The target is the cyclin-dependent kinases regulatory subunit from Sauria.

Target sequence: MAHKQIYYSDKYDDEEFEYRHVMLPKDIAKLVPKTHLMSESEWRNLGVQQSQGWVHYMIHEPEPHILLFRRPLPKKPEK

Starting antibody Fv, numbered sequentially along each chain: VH: QVQLVQSGAEVKKPGASVKVSCKASGYSIAGDFINWVRQAPGQGLEWMGDILIAGGYTQYDKKFQGRVTMTRDTSISTAYMELSRLRSDDTAVYYCAREDLRIYSGYAFDVWGQGTTVTVSS VL: DIQMTQSPSFLSASVGDRVTITCRASQGIRNLLAWYQQKPEKAPKRLIYANKPSNSGVPSRFSGSGSGTEFTLTISSLQPEDFATYYCQQAYSSPRTFGQGTKLEIK

Predicted starting complex, target first:
Amino acid sequence: MAHKQIYYSDKYDDEEFEYRHVMLPKDIAKLVPKTHLMSESEWRNLGVQQSQGWVHYMIHEPEPHILLFRRPLPKKPEK
Amino acid sequence: QVQLVQSGAEVKKPGASVKVSCKASGYSIAGDFINWVRQAPGQGLEWMGDILIAGGYTQYDKKFQGRVTMTRDTSISTAYMELSRLRSDDTAVYYCAREDLRIYSGYAFDVWGQGTTVTVSS
Amino acid sequence: DIQMTQSPSFLSASVGDRVTITCRASQGIRNLLAWYQQKPEKAPKRLIYANKPSNSGVPSRFSGSGSGTEFTLTISSLQPEDFATYYCQQAYSSPRTFGQGTKLEIK
Repeated sequence: MAHKQIYYSDKYDDEEFEYRHVMLPKDIAKLVPKTHLMSESEWRNLGVQQSQGWVHYMIHEPEPHILLFRRPLPKKPEK
Repeated sequence: QVQLVQSGAEVKKPGASVKVSCKASGYSIAGDFINWVRQAPGQGLEWMGDILIAGGYTQYDKKFQGRVTMTRDTSISTAYMELSRLRSDDTAVYYCAREDLRIYSGYAFDVWGQGTTVTVSS
Repeated sequence: DIQMTQSPSFLSASVGDRVTITCRASQGIRNLLAWYQQKPEKAPKRLIYANKPSNSGVPSRFSGSGSGTEFTLTISSLQPEDFATYYCQQAYSSPRTFGQGTKLEIK
């Protein structure tokens, strides 16, 4: 099948970032660059569909079909 | 501060199942892989598999495929490992170990549970 | 699967000695090697990740070196609290695999 399911994890956050991870089917995963973190256009070209602001921030080398995404949380004024 | 606290020791007969829990204290495990590692008496460390908590995605070593199930309950920050059809050579200490995906650390396990001793004897 | 082989399996040394433990991978794993220390009746503790010192709780006398297939853990001046078994682990691919361990005793 040309279209395999791309799985999107639940979101979670810390004090600075919101995170979400994406699991690619193996045929799409072969197209993931091993030499750099993907730009937005690159991961959209792989078929990943998510709102603006997500950054591919780290490669998970033991399981490279898992893409690690985060985006900044809105800043809150301290005072 | 950050701790993984495991359920207590278990004594089982061959053919039974065991389910070990691993609860995060001081933080939520939502951003983790939880890895399960066992150690037979006097032996080295053996990786059994992992679970991506955020999505429930699992990967098992072939040795345990078909006998092990790893699950989680994010509402109580707890991961589980169940091993079925127990044999005497499953006697070991079972550890859970955190792999934090938010910060690069070489994919190593930075926090370990205290271990759960499972004894399988007739 | 990537096989990890440690040497020696057993090591006896005196307080103050420089100690070296070697770990060899069956294929290239770049720098994706971790070292763990395990004391009797305790869980392992991470010492080194990505073949360099951990950021907290690890004394500076512990260092890792090597890449590709051959790696060393060095303790520059052995202390009484360093009695333990040391394991290397590759973090390059699943399944994660460990060396068989090196038991370090003080003589």

All structures and binding effects described here were predicted by computation, and none was measured in a laboratory.

Round 1 mutated heavy-chain phenylalanine 33 to arginine and leucine 52 to alanine. The variant's predicted affinity decreased. In CDR-H1, Phe33 had rested against target His60, Glu63 and Ile66, while Leu52 in CDR-H2 had covered target His21 and Met23. The variant could not be placed reliably on the target. Lost hydrophobic packing is a plausible cause, although neither mutation was tested alone.

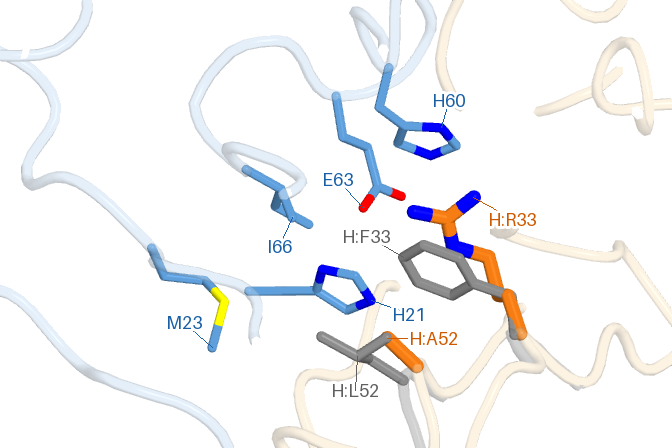
Heavy-chain phenylalanine 33 to arginine and leucine 52 to alanine, overlaid on the earlier pose, with old side chains gray, new ones orange, and target His21, Met23, His60, Glu63 and Ile66 blue. Here and below, any dashes link polar atoms that lie close in one sampled model; some don't hold up in repeat predictions, and the text doesn't count them.

Round 2 changed heavy-chain glycine 55 to isoleucine in CDR-H2. Computationally, this variant bound comparably to the running best, still the starting design. A backbone hydrogen bond to target Tyr7 gave way to packing against target Ser9. Among other shifts, heavy-chain Glu99 gained a hydrogen bond to target His60, and heavy-chain Ala54 lost contact with target Tyr12. Gains and losses apparently balanced, and the mutation was not kept.

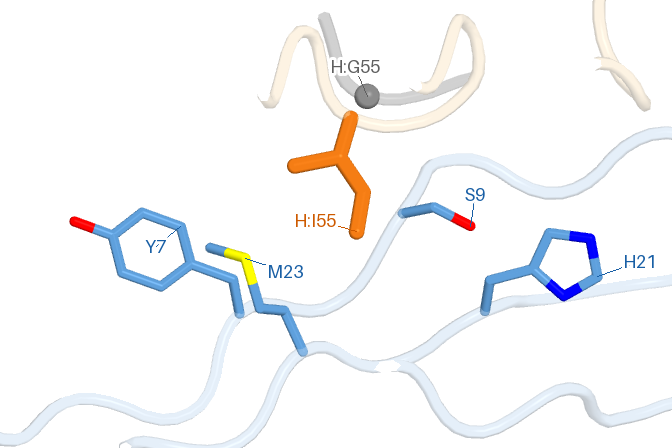
Heavy-chain glycine 55 to isoleucine, near target Tyr7, Ser9, His21 and Met23.

In round 3, the mutation was heavy-chain serine 28 to threonine. The variant was no different from the running best in predicted binding. Neither residue made lasting contact with the target from this CDR-H1 position, so the added methyl group probably had nothing to engage. Serine stayed.

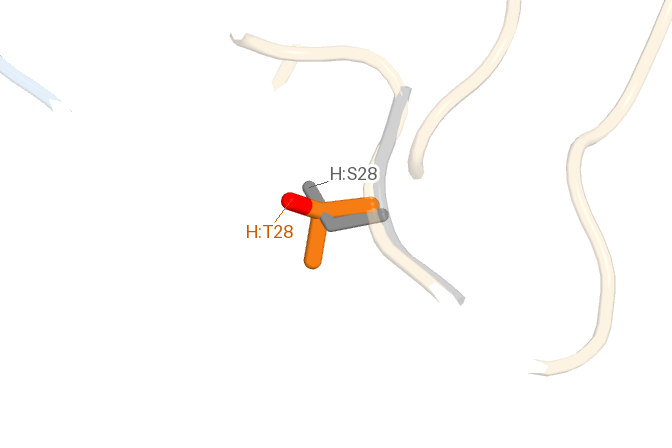
Heavy-chain serine 28 to threonine, with no target residue close enough to show.

Round 4 combined heavy-chain arginine 102 to tryptophan with light-chain serine 94 to valine. Once these were made, the modelled interaction was severely undermined. Arg102 in CDR-H3 had lain against target Tyr12 and Tyr19, and Ser94 in CDR-L3 had hydrogen-bonded to target Glu63. Valine lacks the hydroxyl for that bond and tryptophan is rigid and uncharged, but with no dependable structure, their separate effects remained unknown.

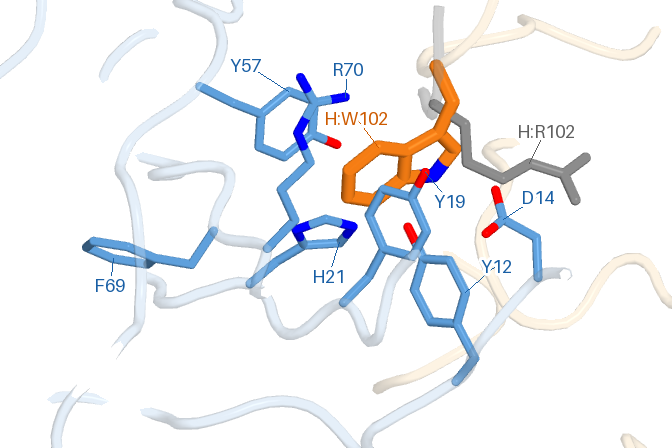
Heavy-chain arginine 102 to tryptophan, overlaid on the earlier pose near target Tyr12, Asp14, Tyr19 and Tyr57.

Round 5 changed only heavy-chain arginine 102 to tyrosine. The variant was predicted to be a far worse binder than the running best, and its position on the target was uncertain. Although this part of the target is rich in tyrosine, another ring did not substitute for arginine, whose flexible stem or positive charge may be what suits the site.

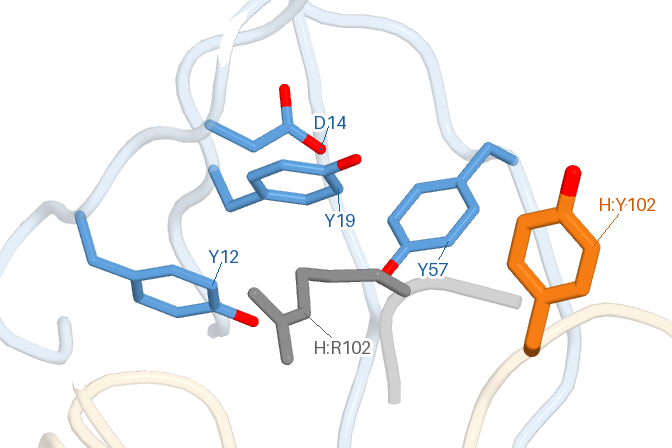
Heavy-chain arginine 102 to tyrosine, overlaid on the earlier pose near target Tyr12, Asp14, Tyr19 and Tyr57.

Round 6 paired heavy-chain alanine 54 to arginine with light-chain arginine 96 to lysine. The variant showed poorer predicted binding. Ala54 in CDR-H2 had touched target Tyr12 and shared a backbone hydrogen bond with target Asp10, while Arg96 in CDR-L3 had leaned on target Pro62. No trustworthy complex emerged. Arginine may be too large where the backbones meet, or lysine may imitate arginine's flat tip poorly.

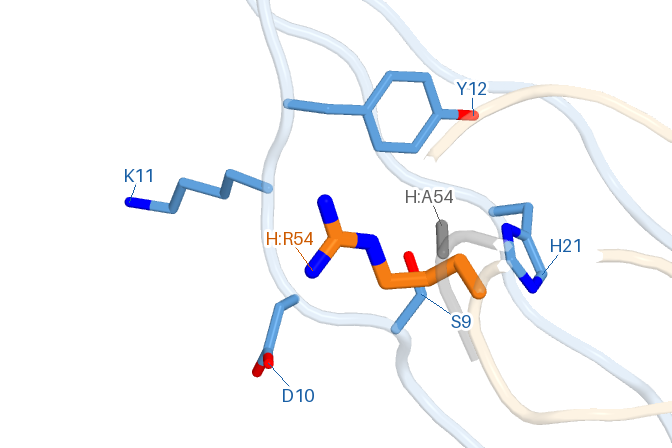
Heavy-chain alanine 54 to arginine, near target Ser9, Asp10, Lys11 and Tyr12.

Round 7 made two CDR-H3 mutations, heavy-chain tyrosine 104 to proline and tyrosine 107 to leucine. Predicted affinity increased, and this variant became the running best. Pro104 kept the contact with target Met58. Tyr107 had hydrogen-bonded to the backbone of target Ile59 and spanned His60, Glu61 and Pro62, whereas Leu107 settled against Met58, a natural partner for an aliphatic side chain.

Heavy-chain Glu99 also gained a hydrogen bond to target His60, and heavy-chain Leu101 packed against that histidine. Farther away, heavy-chain Leu52 traded target Met23 for Ile66, and heavy-chain Gly55 lost its bond to target Tyr7. CDR-H3 may have seated better as a whole, but neither mutation can be credited separately.

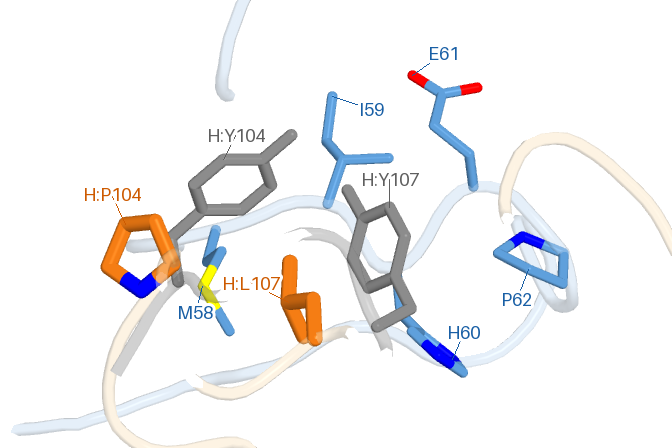
Heavy-chain tyrosine 104 to proline and tyrosine 107 to leucine, beside target Met58 through Pro62.

On that background, round 8 changed heavy-chain glycine 55 to serine. Computationally, the variant bound more favorably than the running best and replaced it. Gly55 had only grazed target Tyr7, but Ser55 packed against Tyr7 and His21 and hydrogen-bonded to the histidine. A small polar side chain seems to suit this spot better than isoleucine, which had brought no net gain in the starting design.

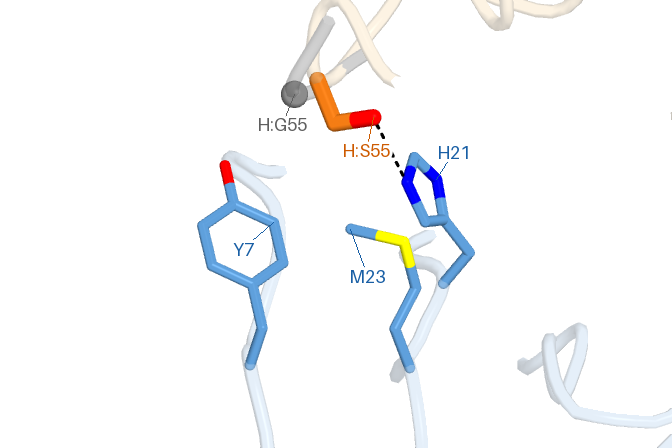
Heavy-chain glycine 55 to serine, near target Tyr7, His21 and Met23.

Round 9 mutated heavy-chain arginine 102 to leucine. The variant was a weaker predicted binder than the running best. Leucine lay against target Tyr19 just as arginine had, so that contact did not explain the decline. Target Asp13 and Asp14 are nearby, and a general attraction to arginine's charge would fit the losses with leucine, tyrosine and tryptophan alike.

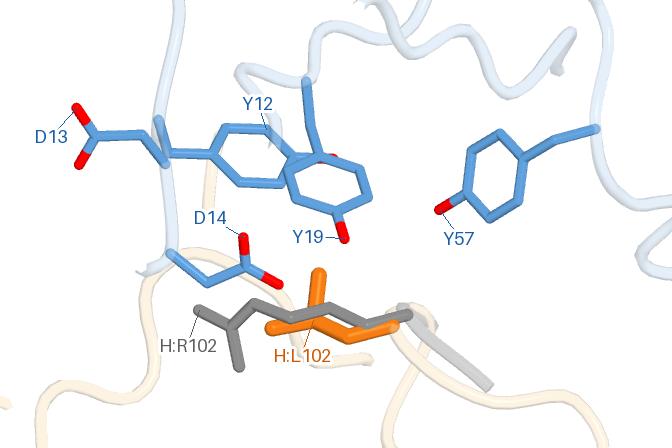
Heavy-chain arginine 102 to leucine, near target Tyr12, Asp13, Asp14 and Tyr19.

Round 10 changed light-chain serine 94 to threonine and arginine 96 to tyrosine. With both in place, the modelled interaction was greatly weakened. The original residues had engaged target Glu63 and Pro62, respectively, and the variant found no reliable binding position. Because threonine retains a hydroxyl, losing arginine was the larger chemical change, though either mutation could have contributed.

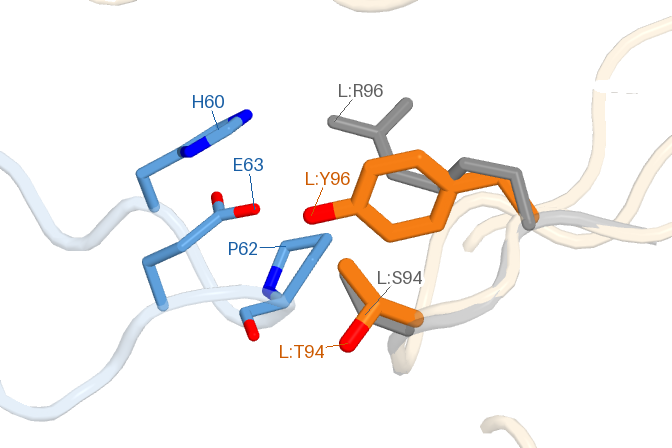
Light-chain serine 94 to threonine and arginine 96 to tyrosine, overlaid on the earlier pose near target His60, Pro62 and Glu63.

Round 11 combined heavy-chain proline 104 to leucine with light-chain arginine 30 to glycine. The variant was computed to be a worse binder than the running best. Leu104 still met target Met58, but glycine in CDR-L1 offered nothing in place of the salt bridge from Arg30 to target Glu61. That missing charge pair is the likelier cause, although it was not isolated.

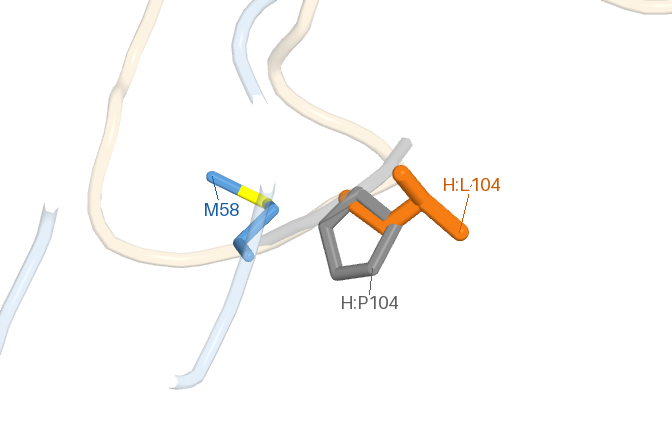
Heavy-chain proline 104 to leucine, beside target Met58.

Round 12 introduced heavy-chain phenylalanine 33 to tyrosine and light-chain arginine 30 to lysine. The variant showed poorer predicted binding. Tyr33 kept the packing against target His60 and Glu63, and Lys30 kept the salt bridge to target Glu61, so the contacts left the result unexplained. One possibility is that the added hydroxyl was costly to bury.

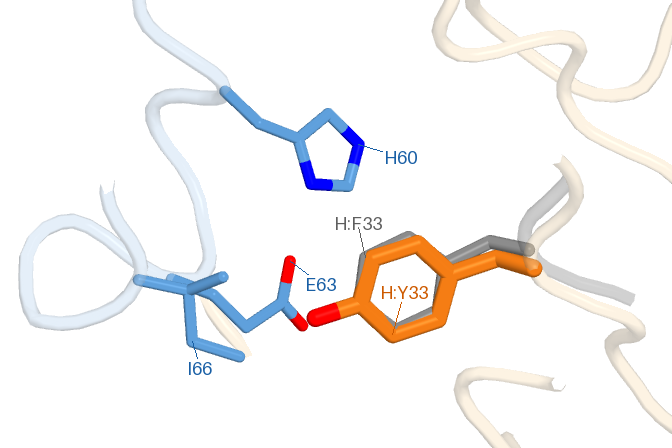
Heavy-chain phenylalanine 33 to tyrosine, near target His60, Glu63 and Ile66.

In round 13, the mutations were heavy-chain leucine 101 to aspartate and light-chain arginine 96 to serine. Predicted affinity decreased sharply. Leu101 in CDR-H3 had made a backbone hydrogen bond to target Tyr57 and rested on His60, while Arg96 had covered target Pro62. The new arrangement was too uncertain to interpret. Both mutations reduced packing surface and made the binder more negative, probably a poor match for a target loop bearing Glu61 and Glu63.

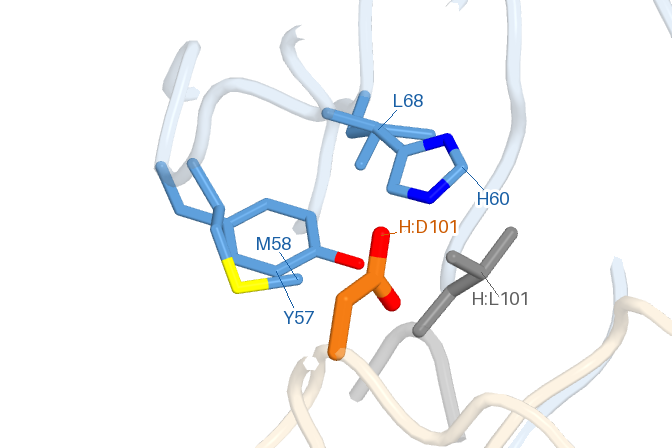
Heavy-chain leucine 101 to aspartate, overlaid on the earlier pose near target Tyr57, Met58, His60 and Leu68.

Round 14 paired heavy-chain isoleucine 103 to serine with light-chain tyrosine 92 to lysine. Computationally, the variant bound about as well as the running best and was not kept. Position 103 in CDR-H3 only brushed target Met58 with either residue. In CDR-L3, Lys92 replaced glancing contacts at target Glu61 and Pro62 with a salt bridge to Glu61, while heavy-chain Glu99 lost its packing against target His60. The bridge perhaps added little because light-chain Arg30 already paired with that glutamate.

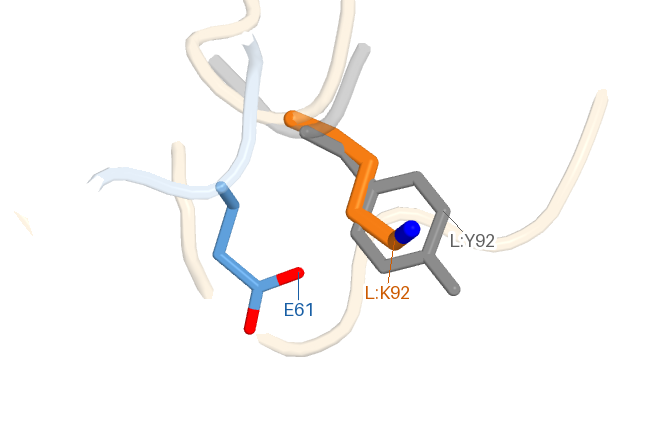
Light-chain tyrosine 92 to lysine, beside target Glu61.

Round 15 changed only light-chain arginine 96 to proline. The variant was a far weaker predicted binder than the running best. Contact with target Pro62 disappeared, light-chain Leu32 parted from target Glu61, and light-chain Ser94 lost its hydrogen bond to target Glu63. Arg96 may therefore help hold the light chain against this loop, although proline could also have distorted CDR-L3.

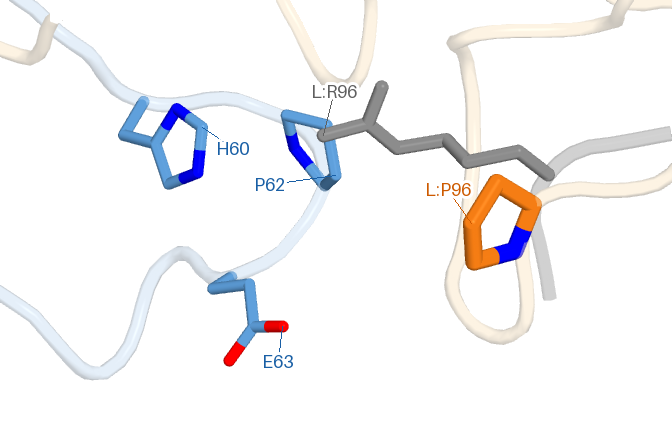
Light-chain arginine 96 to proline, near target His60, Pro62 and Glu63.

Round 16 combined heavy-chain proline 104 to tyrosine with light-chain arginine 30 to lysine. Once these were made, the modelled interaction was strengthened, and both were carried forward. The restored Tyr104 still lay against target Met58, and Lys30 still bridged to target Glu61. Heavy-chain Leu107 gained packing against target His60 as heavy-chain Glu99 lost it, and heavy-chain Ser55 gave up its hydrogen bond to target His21.

These exchanges did not clearly explain the gain. Since Lys30 had also appeared in the poorer variant of round 12, its partner mutation evidently mattered. Tyrosine may cover Met58 more fully than proline, but it was not tested alone.

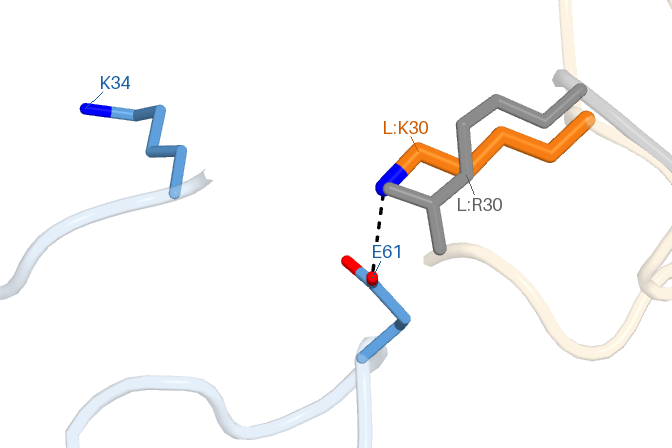
Light-chain arginine 30 to lysine, near target Lys34 and Glu61.

Round 17 introduced heavy-chain isoleucine 103 to arginine and light-chain arginine 96 to tyrosine. The variant was predicted to be a much worse binder than the running best. Arg103 lost isoleucine's faint contact with target Met58. Tyr96 still touched target Pro62 but lacked the hydrogen bond that Arg96 by now made to target His60. Heavy-chain Glu99 and Tyr57 also lost their bonds to target His60 and His65, respectively, although heavy-chain Ser55 regained its bond to target His21. As in round 10, removing Arg96 is the more plausible cause, though unproven.

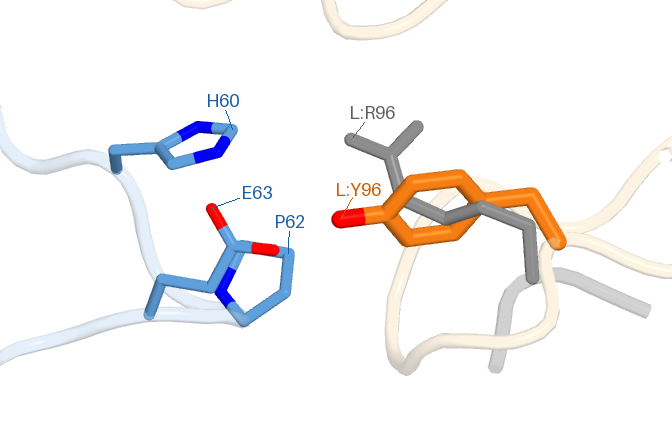
Light-chain arginine 96 to tyrosine, near target His60, Pro62 and Glu63.

Round 18 mutated light-chain serine 94 to asparagine. The variant showed essentially unchanged predicted binding. Asparagine preserved the hydrogen bond to target Glu63, while heavy-chain Gln59 lost its own bond to that residue. Either small donor appeared adequate, and serine was retained.

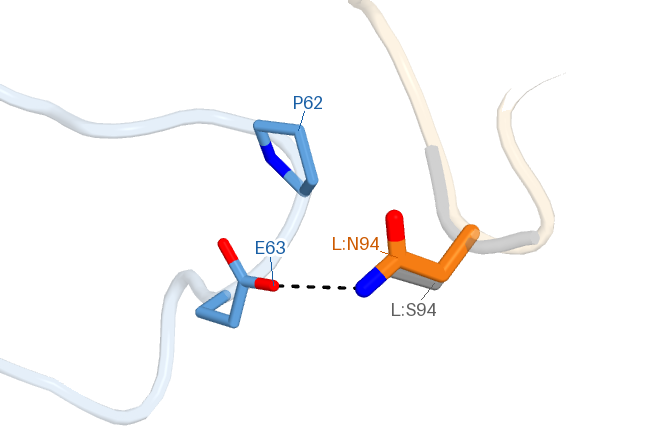
Light-chain serine 94 to asparagine, near target Pro62 and Glu63.

The best design overall came from round 16. It had a confidently modelled interface and was predicted to bind far better than the start, from which it differed by heavy-chain glycine 55 to serine, heavy-chain tyrosine 107 to leucine and light-chain arginine 30 to lysine.

Final sequence: VH: QVQLVQSGAEVKKPGASVKVSCKASGYSIAGDFINWVRQAPGQGLEWMGDILIASGYTQYDKKFQGRVTMTRDTSISTAYMELSRLRSDDTAVYYCAREDLRIYSGLAFDVWGQGTTVTVSS VL: DIQMTQSPSFLSASVGDRVTITCRASQGIKNLLAWYQQKPEKAPKRLIYANKPSNSGVPSRFSGSGSGTEFTLTISSLQPEDFATYYCQQAYSSPRTFGQGTKLEIK

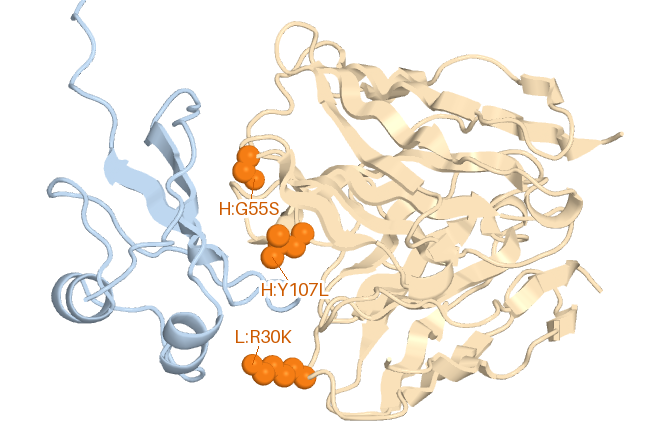
The final complex, with the target pale blue, the binder pale orange and side chains that differ from the start as orange spheres.

The predictions favor a binder that surrounds the target loop from Tyr57 to His65. Target Met58 and His60 take hydrophobic or aromatic partners, here heavy-chain Phe33, Leu101, Tyr104 and Leu107, and His60 also hydrogen-bonds with heavy-chain Glu99 and light-chain Arg96. Target Glu61 suits a positive side chain at light-chain position 30, and target Glu63 suits neutral donors at light-chain position 94 and heavy-chain position 59. Alongside, heavy-chain Leu52 and Tyr57 cover target His21, Met23, His65 and Ile66, a small serine at heavy-chain position 55 fits beside target Tyr7, and heavy-chain Arg102 lies against target Tyr19.

The predictions most consistently disfavor replacing heavy-chain Arg102 or light-chain Arg96, since every variant lacking either fared worse. Paired mutations argue more tentatively against altering heavy-chain Phe33, shrinking heavy-chain Leu52, placing a charge at heavy-chain position 54 or 101, or removing the charge at light-chain position 30.